# A minibinder on a DUF3006 protein, side chain by side chain

The surface this binder covers on the DUF3006 domain-containing protein from Paenibacillus has two parts. One is a helical stretch near the C-terminus, where hydrophobic side chains lie among mostly acidic neighbours. The other is a patch of strands carrying several charged residues.

Target sequence: MRKGIIDRIEGEYAVIEFDGKTEDVLRSELPAEVKAGDTLVFGEGKVIIDTEATASRKEEIDSLMDELFEE

The starting minibinder, 84 residues long: MSEEERRERLINIVKRLAELSRLNSPEFIEVVDRIIELRALDLLKKAGMVLGEAAYENSRKYEDKYISMLKKVIKEYLKEKAAQ

Folding the sequences together gives this model.
């Protein structure tokens, strides 16, 4: 089981970070709805979006941004 | 919250945002480096190790400027990232 985070989408490829290192993965091998910031789980020949991890990461970013600009 | 506590919290927020968002642009790094230098000078002053008083006072004058620049850099970066 590998977890990766999509850093960005570049044409036919998604640039995905695994353990601090990036790999290019064909978008055709990923769920069609993927976007930058999504957490993906790779295992047993499957790729799924970890919706809970994705939402949790976004919530933390949003909270930190709110605090940073709080005044 | 003391001014020192506010600044420490700010630094921690920025570090966590950079981790979560892969923020490492040259502009971001430069502004962070300037803020870290300001914080280091403040700690040296408190420890009685200030070698250049005028340089210390000048850096303190610019603290709010660097924080404002940091907020701008972060906001623009995250806006661009969300558009991808």
């Amino acid at each position: 089981m590998r977890k990766g985070i999509i850093d960005r989408i570049e044409g036919e490829y998604a640039v995905i970070e695994f353990d601090g290192k990036t790999e290019d993965v064909l978008r055709s091998e990923l769920p069609a709805e993927v976007k930058a910031g999504d957490t993906l789980v790779f295992g047993e020949g499957k790729v799924i979006i970890d919706t809970e991890a994705t939402a949790s990461r976004k919530e933390e970013i949003d909270s930190l941004m709110d605090e940073l600009f709080e005044e | 919250m003391s001014e020192e506590e506010r600044r420490e919290r700010l630094i921690n927020i920025v570090k966590r945002l950079a981790e979560l968002s892969r923020l490492n642009s040259p502009e971001f790094i430069e502004v962070v480096d300037r803020i870290i230098e300001l914080r280091a000078l403040d700690l040296l002053k408190k420890a009685g190790m200030v070698l250049g008083e005028a340089a210390y006072e000048n850096s303190r004058k610019y603290e709010d400027k660097y924080i404002s620049m940091l907020k701008k850099v972060i906001k623009e970066y995250l806006k661009e990232k969300a558009a991808q």

Every effect on binding described here, like every structure, is a computed prediction rather than a measurement. Each design is made from and compared with the best so far, called the working design.

## Helix 1 and the loop after it

Taken alone, Arg16→Lys is predicted to bind the target less tightly than the starting design. In binder helix 1, Arg16 lies against target Glu60 and Leu64 and forms a salt bridge with Glu60. Lysine keeps the charge but yields no reliable model of the complex, so arginine's reach or broad charged tip may matter.

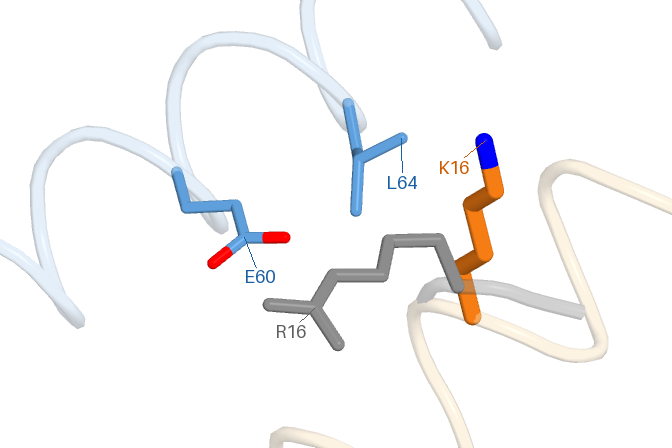
Arg16→Lys near target Glu60 and Leu64, with the old side chain gray, the new one orange and target residues blue. Here and below, any dashes link polar atoms that lie close in one sampled model; only those that persist from model to model count as bonds in the text.

With Leu20→Glu, the binder's predicted hold loosens sharply. Leu20, also in helix 1, rests against target Arg57, Glu60 and Ile61 and makes a backbone hydrogen bond to Arg57. The variant cannot be placed with confidence; repulsion from Glu60 is a plausible cause.

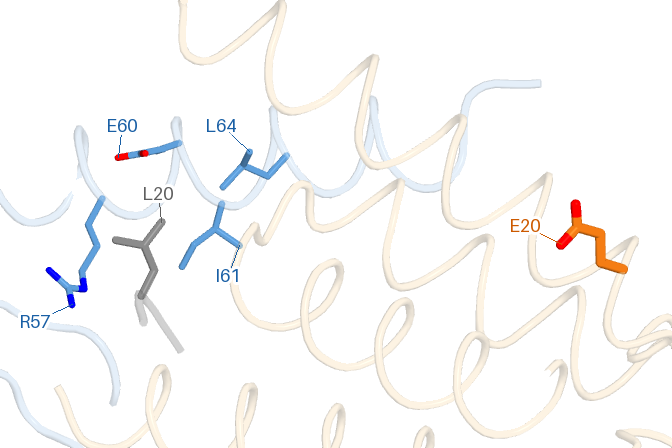
Leu20→Glu, overlaid on the earlier pose, with target Arg57, Glu60 and Ile61.

When you put Leu20→Arg and Arg22→Glu into the binder, predicted affinity falls steeply. Binder loop residue Arg22 normally pairs with target Glu17, which a glutamate could repel. No dependable pose emerges, and this design alone cannot separate the two changes.

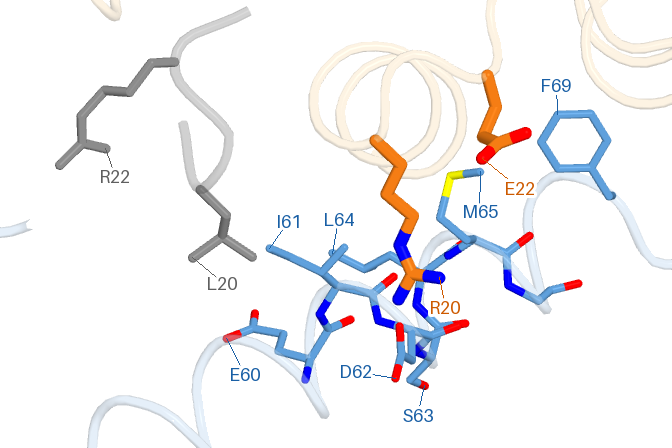
Leu20→Arg and Arg22→Glu, overlaid on the earlier pose, with target residues including Glu60, Ile61 and Met65.

On its own, Leu20→Arg is predicted to bind more tightly, and it enters the working design. Arg20 keeps the backbone bond to target Arg57, despite their like charges, still touches Ile61, and adds a salt bridge to Glu60. The pose also shifts: binder Met49 and Ala55 meet target Phe69 and Ile61 respectively, while binder Lys71 leaves target Leu68. The gain may therefore not be purely local. This result also points to Arg22→Glu as the liability in the previous pair.

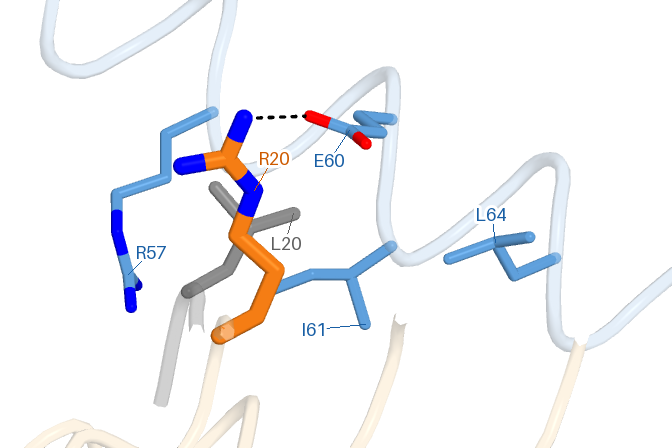
Leu20→Arg beside target Arg57, Glu60, Ile61 and Leu64.

With Asn24→Arg, the modelled hold loosens. This binder loop position goes from having no steady partner to touching target Gly20 and hydrogen-bonding to its backbone. Meanwhile, binder Arg22 loses its packing against target Glu17, so the new contact may cost a more useful one.

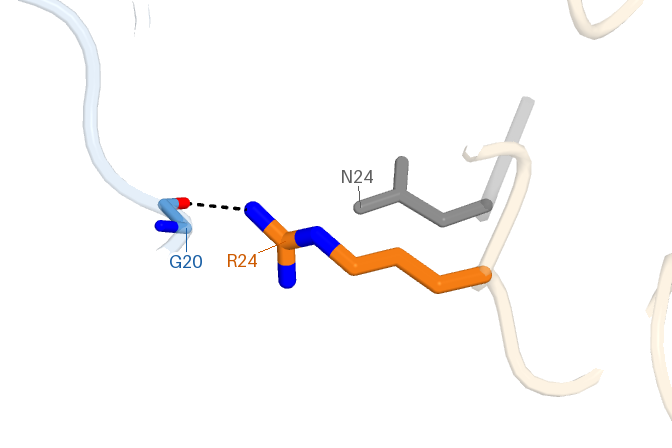
Asn24→Arg beside target Gly20.

## The loops at the target's strands, alongside helix 1

When you put Asn58→Gly into the binder, computed affinity falls. Asn58, in the loop after helix 3, hydrogen-bonds to target Arg57 and the backbone of Gly37; glycine only grazes target Ile6, Asp7 and Arg57. The missing bonds probably contribute, and binder Arg22 again loses its packing against target Glu17.

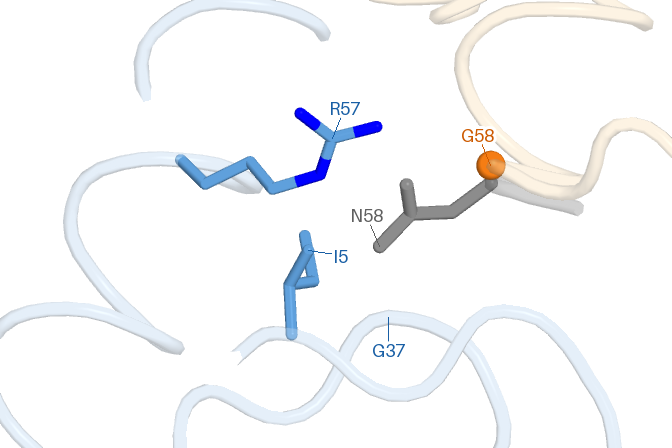
Asn58→Gly with target Ile5, Gly37 and Arg57.

Taken together, Ile13→Leu and Arg60→Glu are expected to weaken binding greatly. Binder Ile13 sits among target Leu64, Glu67 and Leu68, while binder loop residue Arg60 makes a backbone hydrogen bond to target Asp7 and a salt bridge to Glu17. The variant's placement is uncertain. Charge reversal beside two acids is a likely problem, but the altered branching at position 13 could also count.

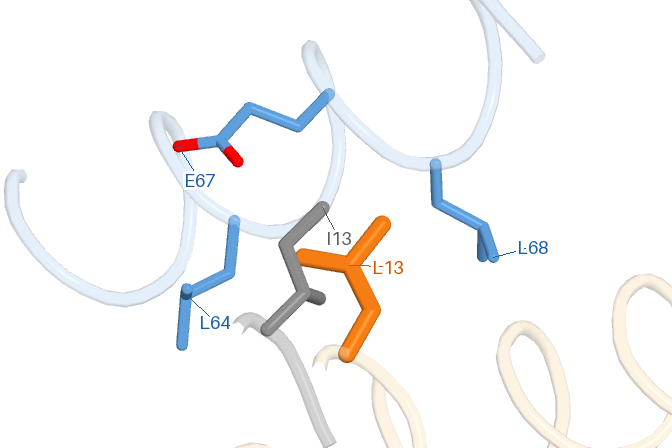
Ile13→Leu among target Leu64, Glu67 and Leu68.

With Arg20→Asp and Arg60→Asp, the predicted hold becomes far looser. These binder arginines form salt bridges with target Glu60 and Glu17 respectively. Aspartates could turn both attractions into repulsions, though there is no trustworthy pose to show it.

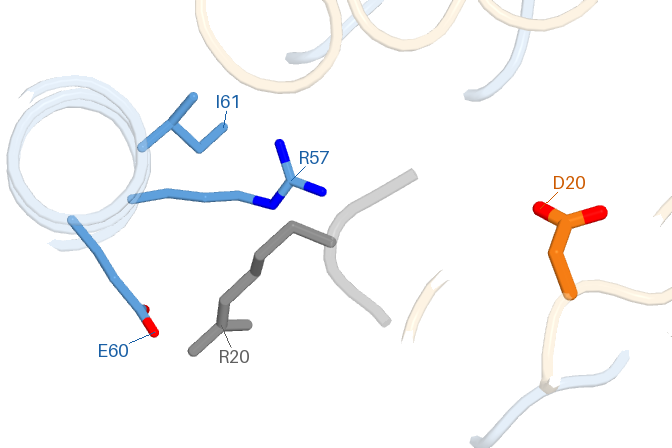
Arg20→Asp, overlaid on the earlier pose, with target Arg57, Glu60 and Ile61.

When you put in only Arg60→Asn, predicted affinity drops a long way. Asparagine keeps the backbone bond to target Asp7, packs against that residue and hydrogen-bonds to target Arg8, but the link to Glu17 is gone. The new contacts apparently cannot make up for it.

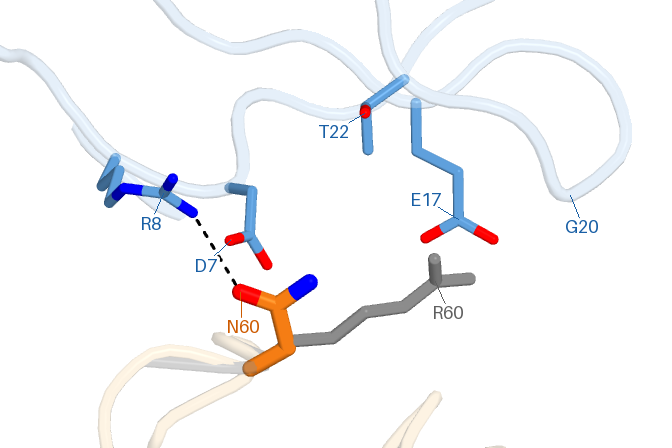
Arg60→Asn near target Asp7, Arg8 and Glu17.

Taken alone, Arg22→Ile is predicted to bind far less tightly. In the working design, Arg22 lies against target Ile5 and Glu17 and forms salt bridges with both Asp7 and Glu17. The shorter, uncharged isoleucine merely brushes this patch, suggesting that the position needs length, positive charge or both.

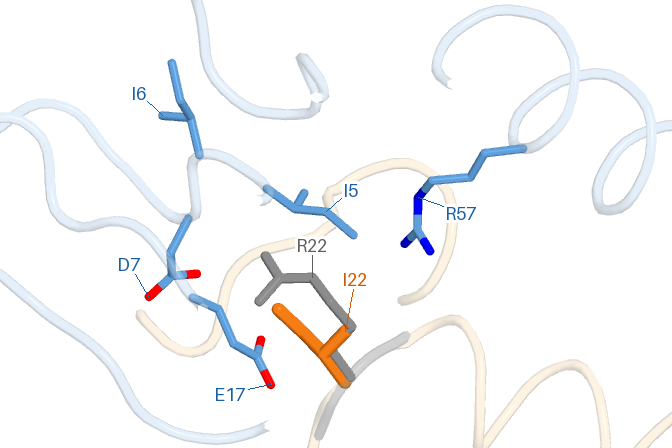
Arg22→Ile near target Ile5, Asp7, Glu17 and Arg57.

With Arg22→Asn and Asn58→Asp, the computed hold weakens severely. The model cannot settle on a binding arrangement. The first change removes the charge that pairs with target Asp7 and Glu17, and the second removes an amide that can donate a hydrogen bond to target Gly37. Their separate costs are unknown.

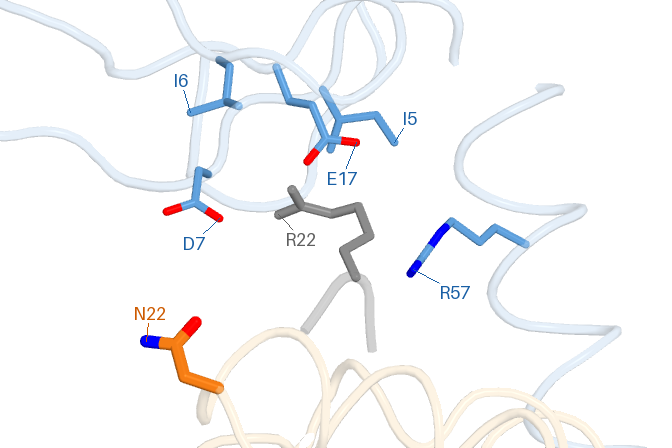
Arg22→Asn, overlaid on the earlier pose, with target Ile5, Asp7 and Glu17.

## Helix 3 and the loop after it

When you put Lys45→Phe and Arg60→His into the binder, predicted affinity rises, and both changes join the working design. In helix 3, Lys45 touches target Leu68 and Glu71, whereas Phe45 lies against Leu68 and Phe69, natural partners for an aromatic ring. His60 keeps the backbone bond to target Asp7, packs against it, and reaches Glu17 with a hydrogen bond in place of the salt bridge. Neither change can take the credit alone, but a salt bridge at binder position 60 seems dispensable here.

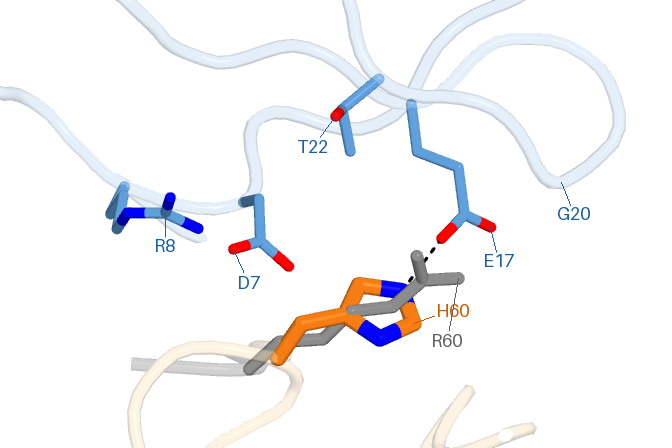
Arg60→His near target Asp7, Arg8 and Glu17.

## Helix 1 and the loops facing the target's acids

Taken alone, the reversion Arg20→Leu is predicted to bind about as tightly as the working design, which keeps Arg20. Leucine gives up the salt bridge to target Glu60 but packs against Arg57 without charge repulsion. These effects may balance, and arginine's earlier advantage seems to depend on the rest of the binder.

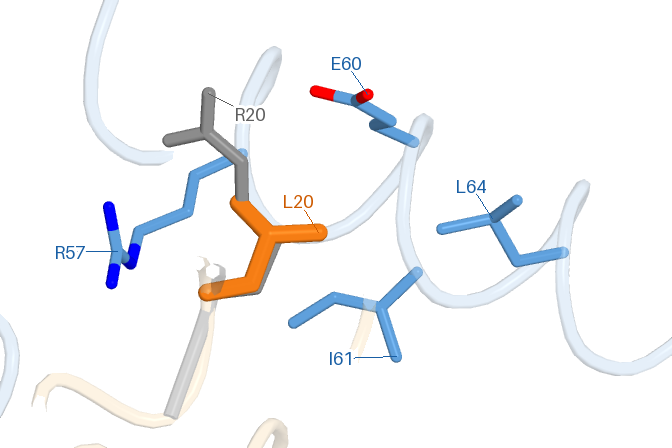
Arg20→Leu beside target Arg57, Glu60, Ile61 and Leu64.

With Arg6→Trp and Arg22→Met, the modelled hold loosens greatly. In helix 1, tryptophan trades a salt bridge with target Glu71 for glancing contact with Glu67, Leu68 and Glu70. Met22 still fits against target Ile5 and Glu17 but cannot form salt bridges. Packing seems a poor substitute for charge pairing, though either change could dominate.

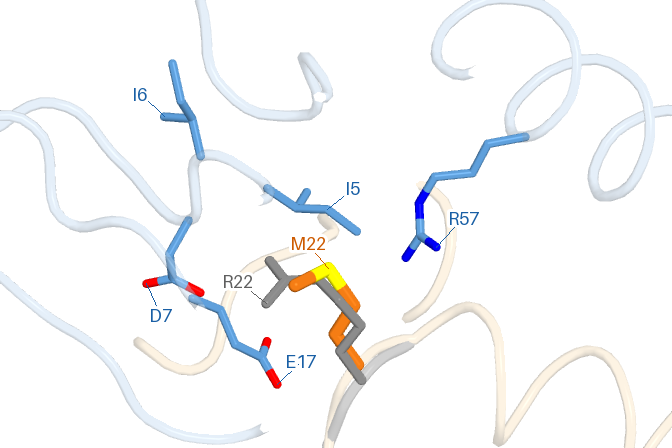
Arg22→Met near target Ile5, Asp7, Glu17 and Arg57.

When you put Leu17→Lys and Arg20→Trp into helix 1, expected affinity falls sharply. No convincing pose results. Lysine would bring a charge to where leucine meets the hydrophobic target residues Leu64 and Met65, while tryptophan adds bulk and forfeits the bridge to target Glu60. Either could be responsible.

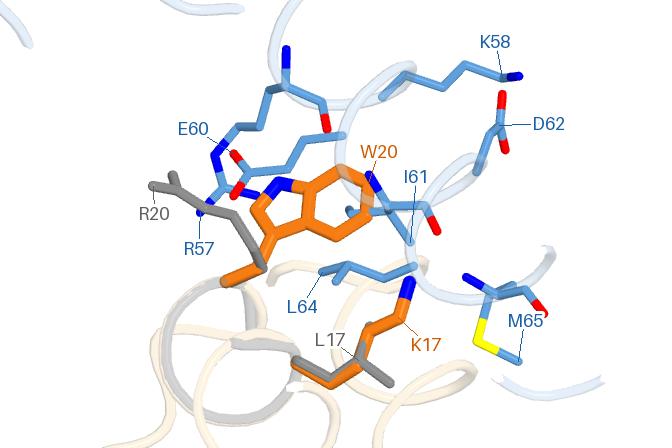
Leu17→Lys and Arg20→Trp, overlaid on the earlier pose, with target Glu60, Ile61, Leu64 and Met65.

Taken together, Arg16→His and His60→Arg are predicted to weaken binding. His16 still touches target Leu64 but loses the salt bridge to Glu60, while binder Arg60 regains its bridge to target Glu17. A cost at position 16 would agree with the earlier lysine result, although the reversion may contribute too.

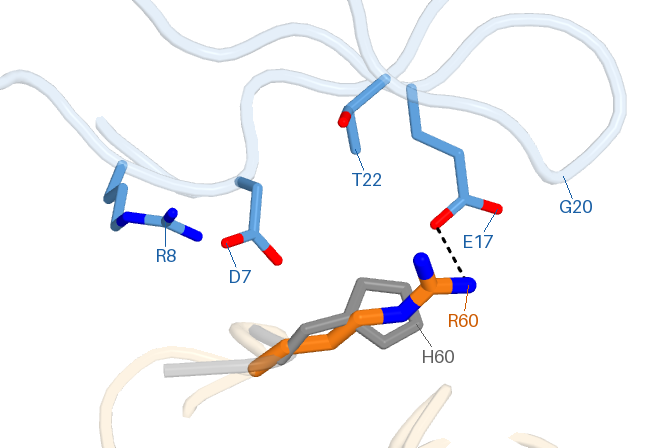
His60→Arg near target Asp7, Arg8 and Glu17.

## The whole interface

The best design carries Leu20→Arg, Lys45→Phe and Arg60→His. It is predicted to bind far better than the start, and its interface is modelled with confidence.

Final sequence: MSEEERRERLINIVKRLAERSRLNSPEFIEVVDRIIELRALDLLFKAGMVLGEAAYENSHKYEDKYISMLKKVIKEYLKEKAAQ

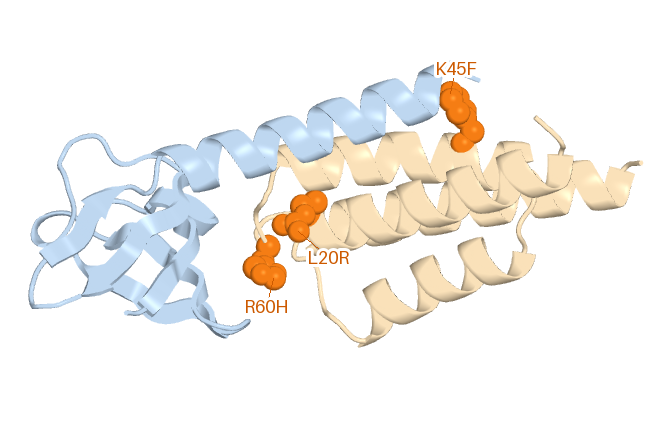
The final complex, with the target pale blue, the binder pale orange and the side chains that differ from the start as orange spheres.

Along the target's helical stretch, the predictions favor hydrophobic contact bordered by positive charge. Binder Ile13, Leu17, Phe45, Met49, Ala55 and Tyr56 cover target Ile61, Leu64, Met65, Leu68 and Phe69, although none is tested alone. Binder Arg6 and Arg9 pair with the target's terminal glutamates. Beside target Glu60, binder position 16 prefers arginine to lysine, and position 20 accepts arginine or leucine.

At the strands, the predictions favor binder Arg22 bridging target Asp7 and Glu17, a hydrogen-bonding asparagine at binder position 58, and a side chain at position 60 that reaches Glu17, as histidine and arginine do. They argue against acidic residues facing this already acidic surface, and against gaining peripheral contacts at the expense of those with target Glu17.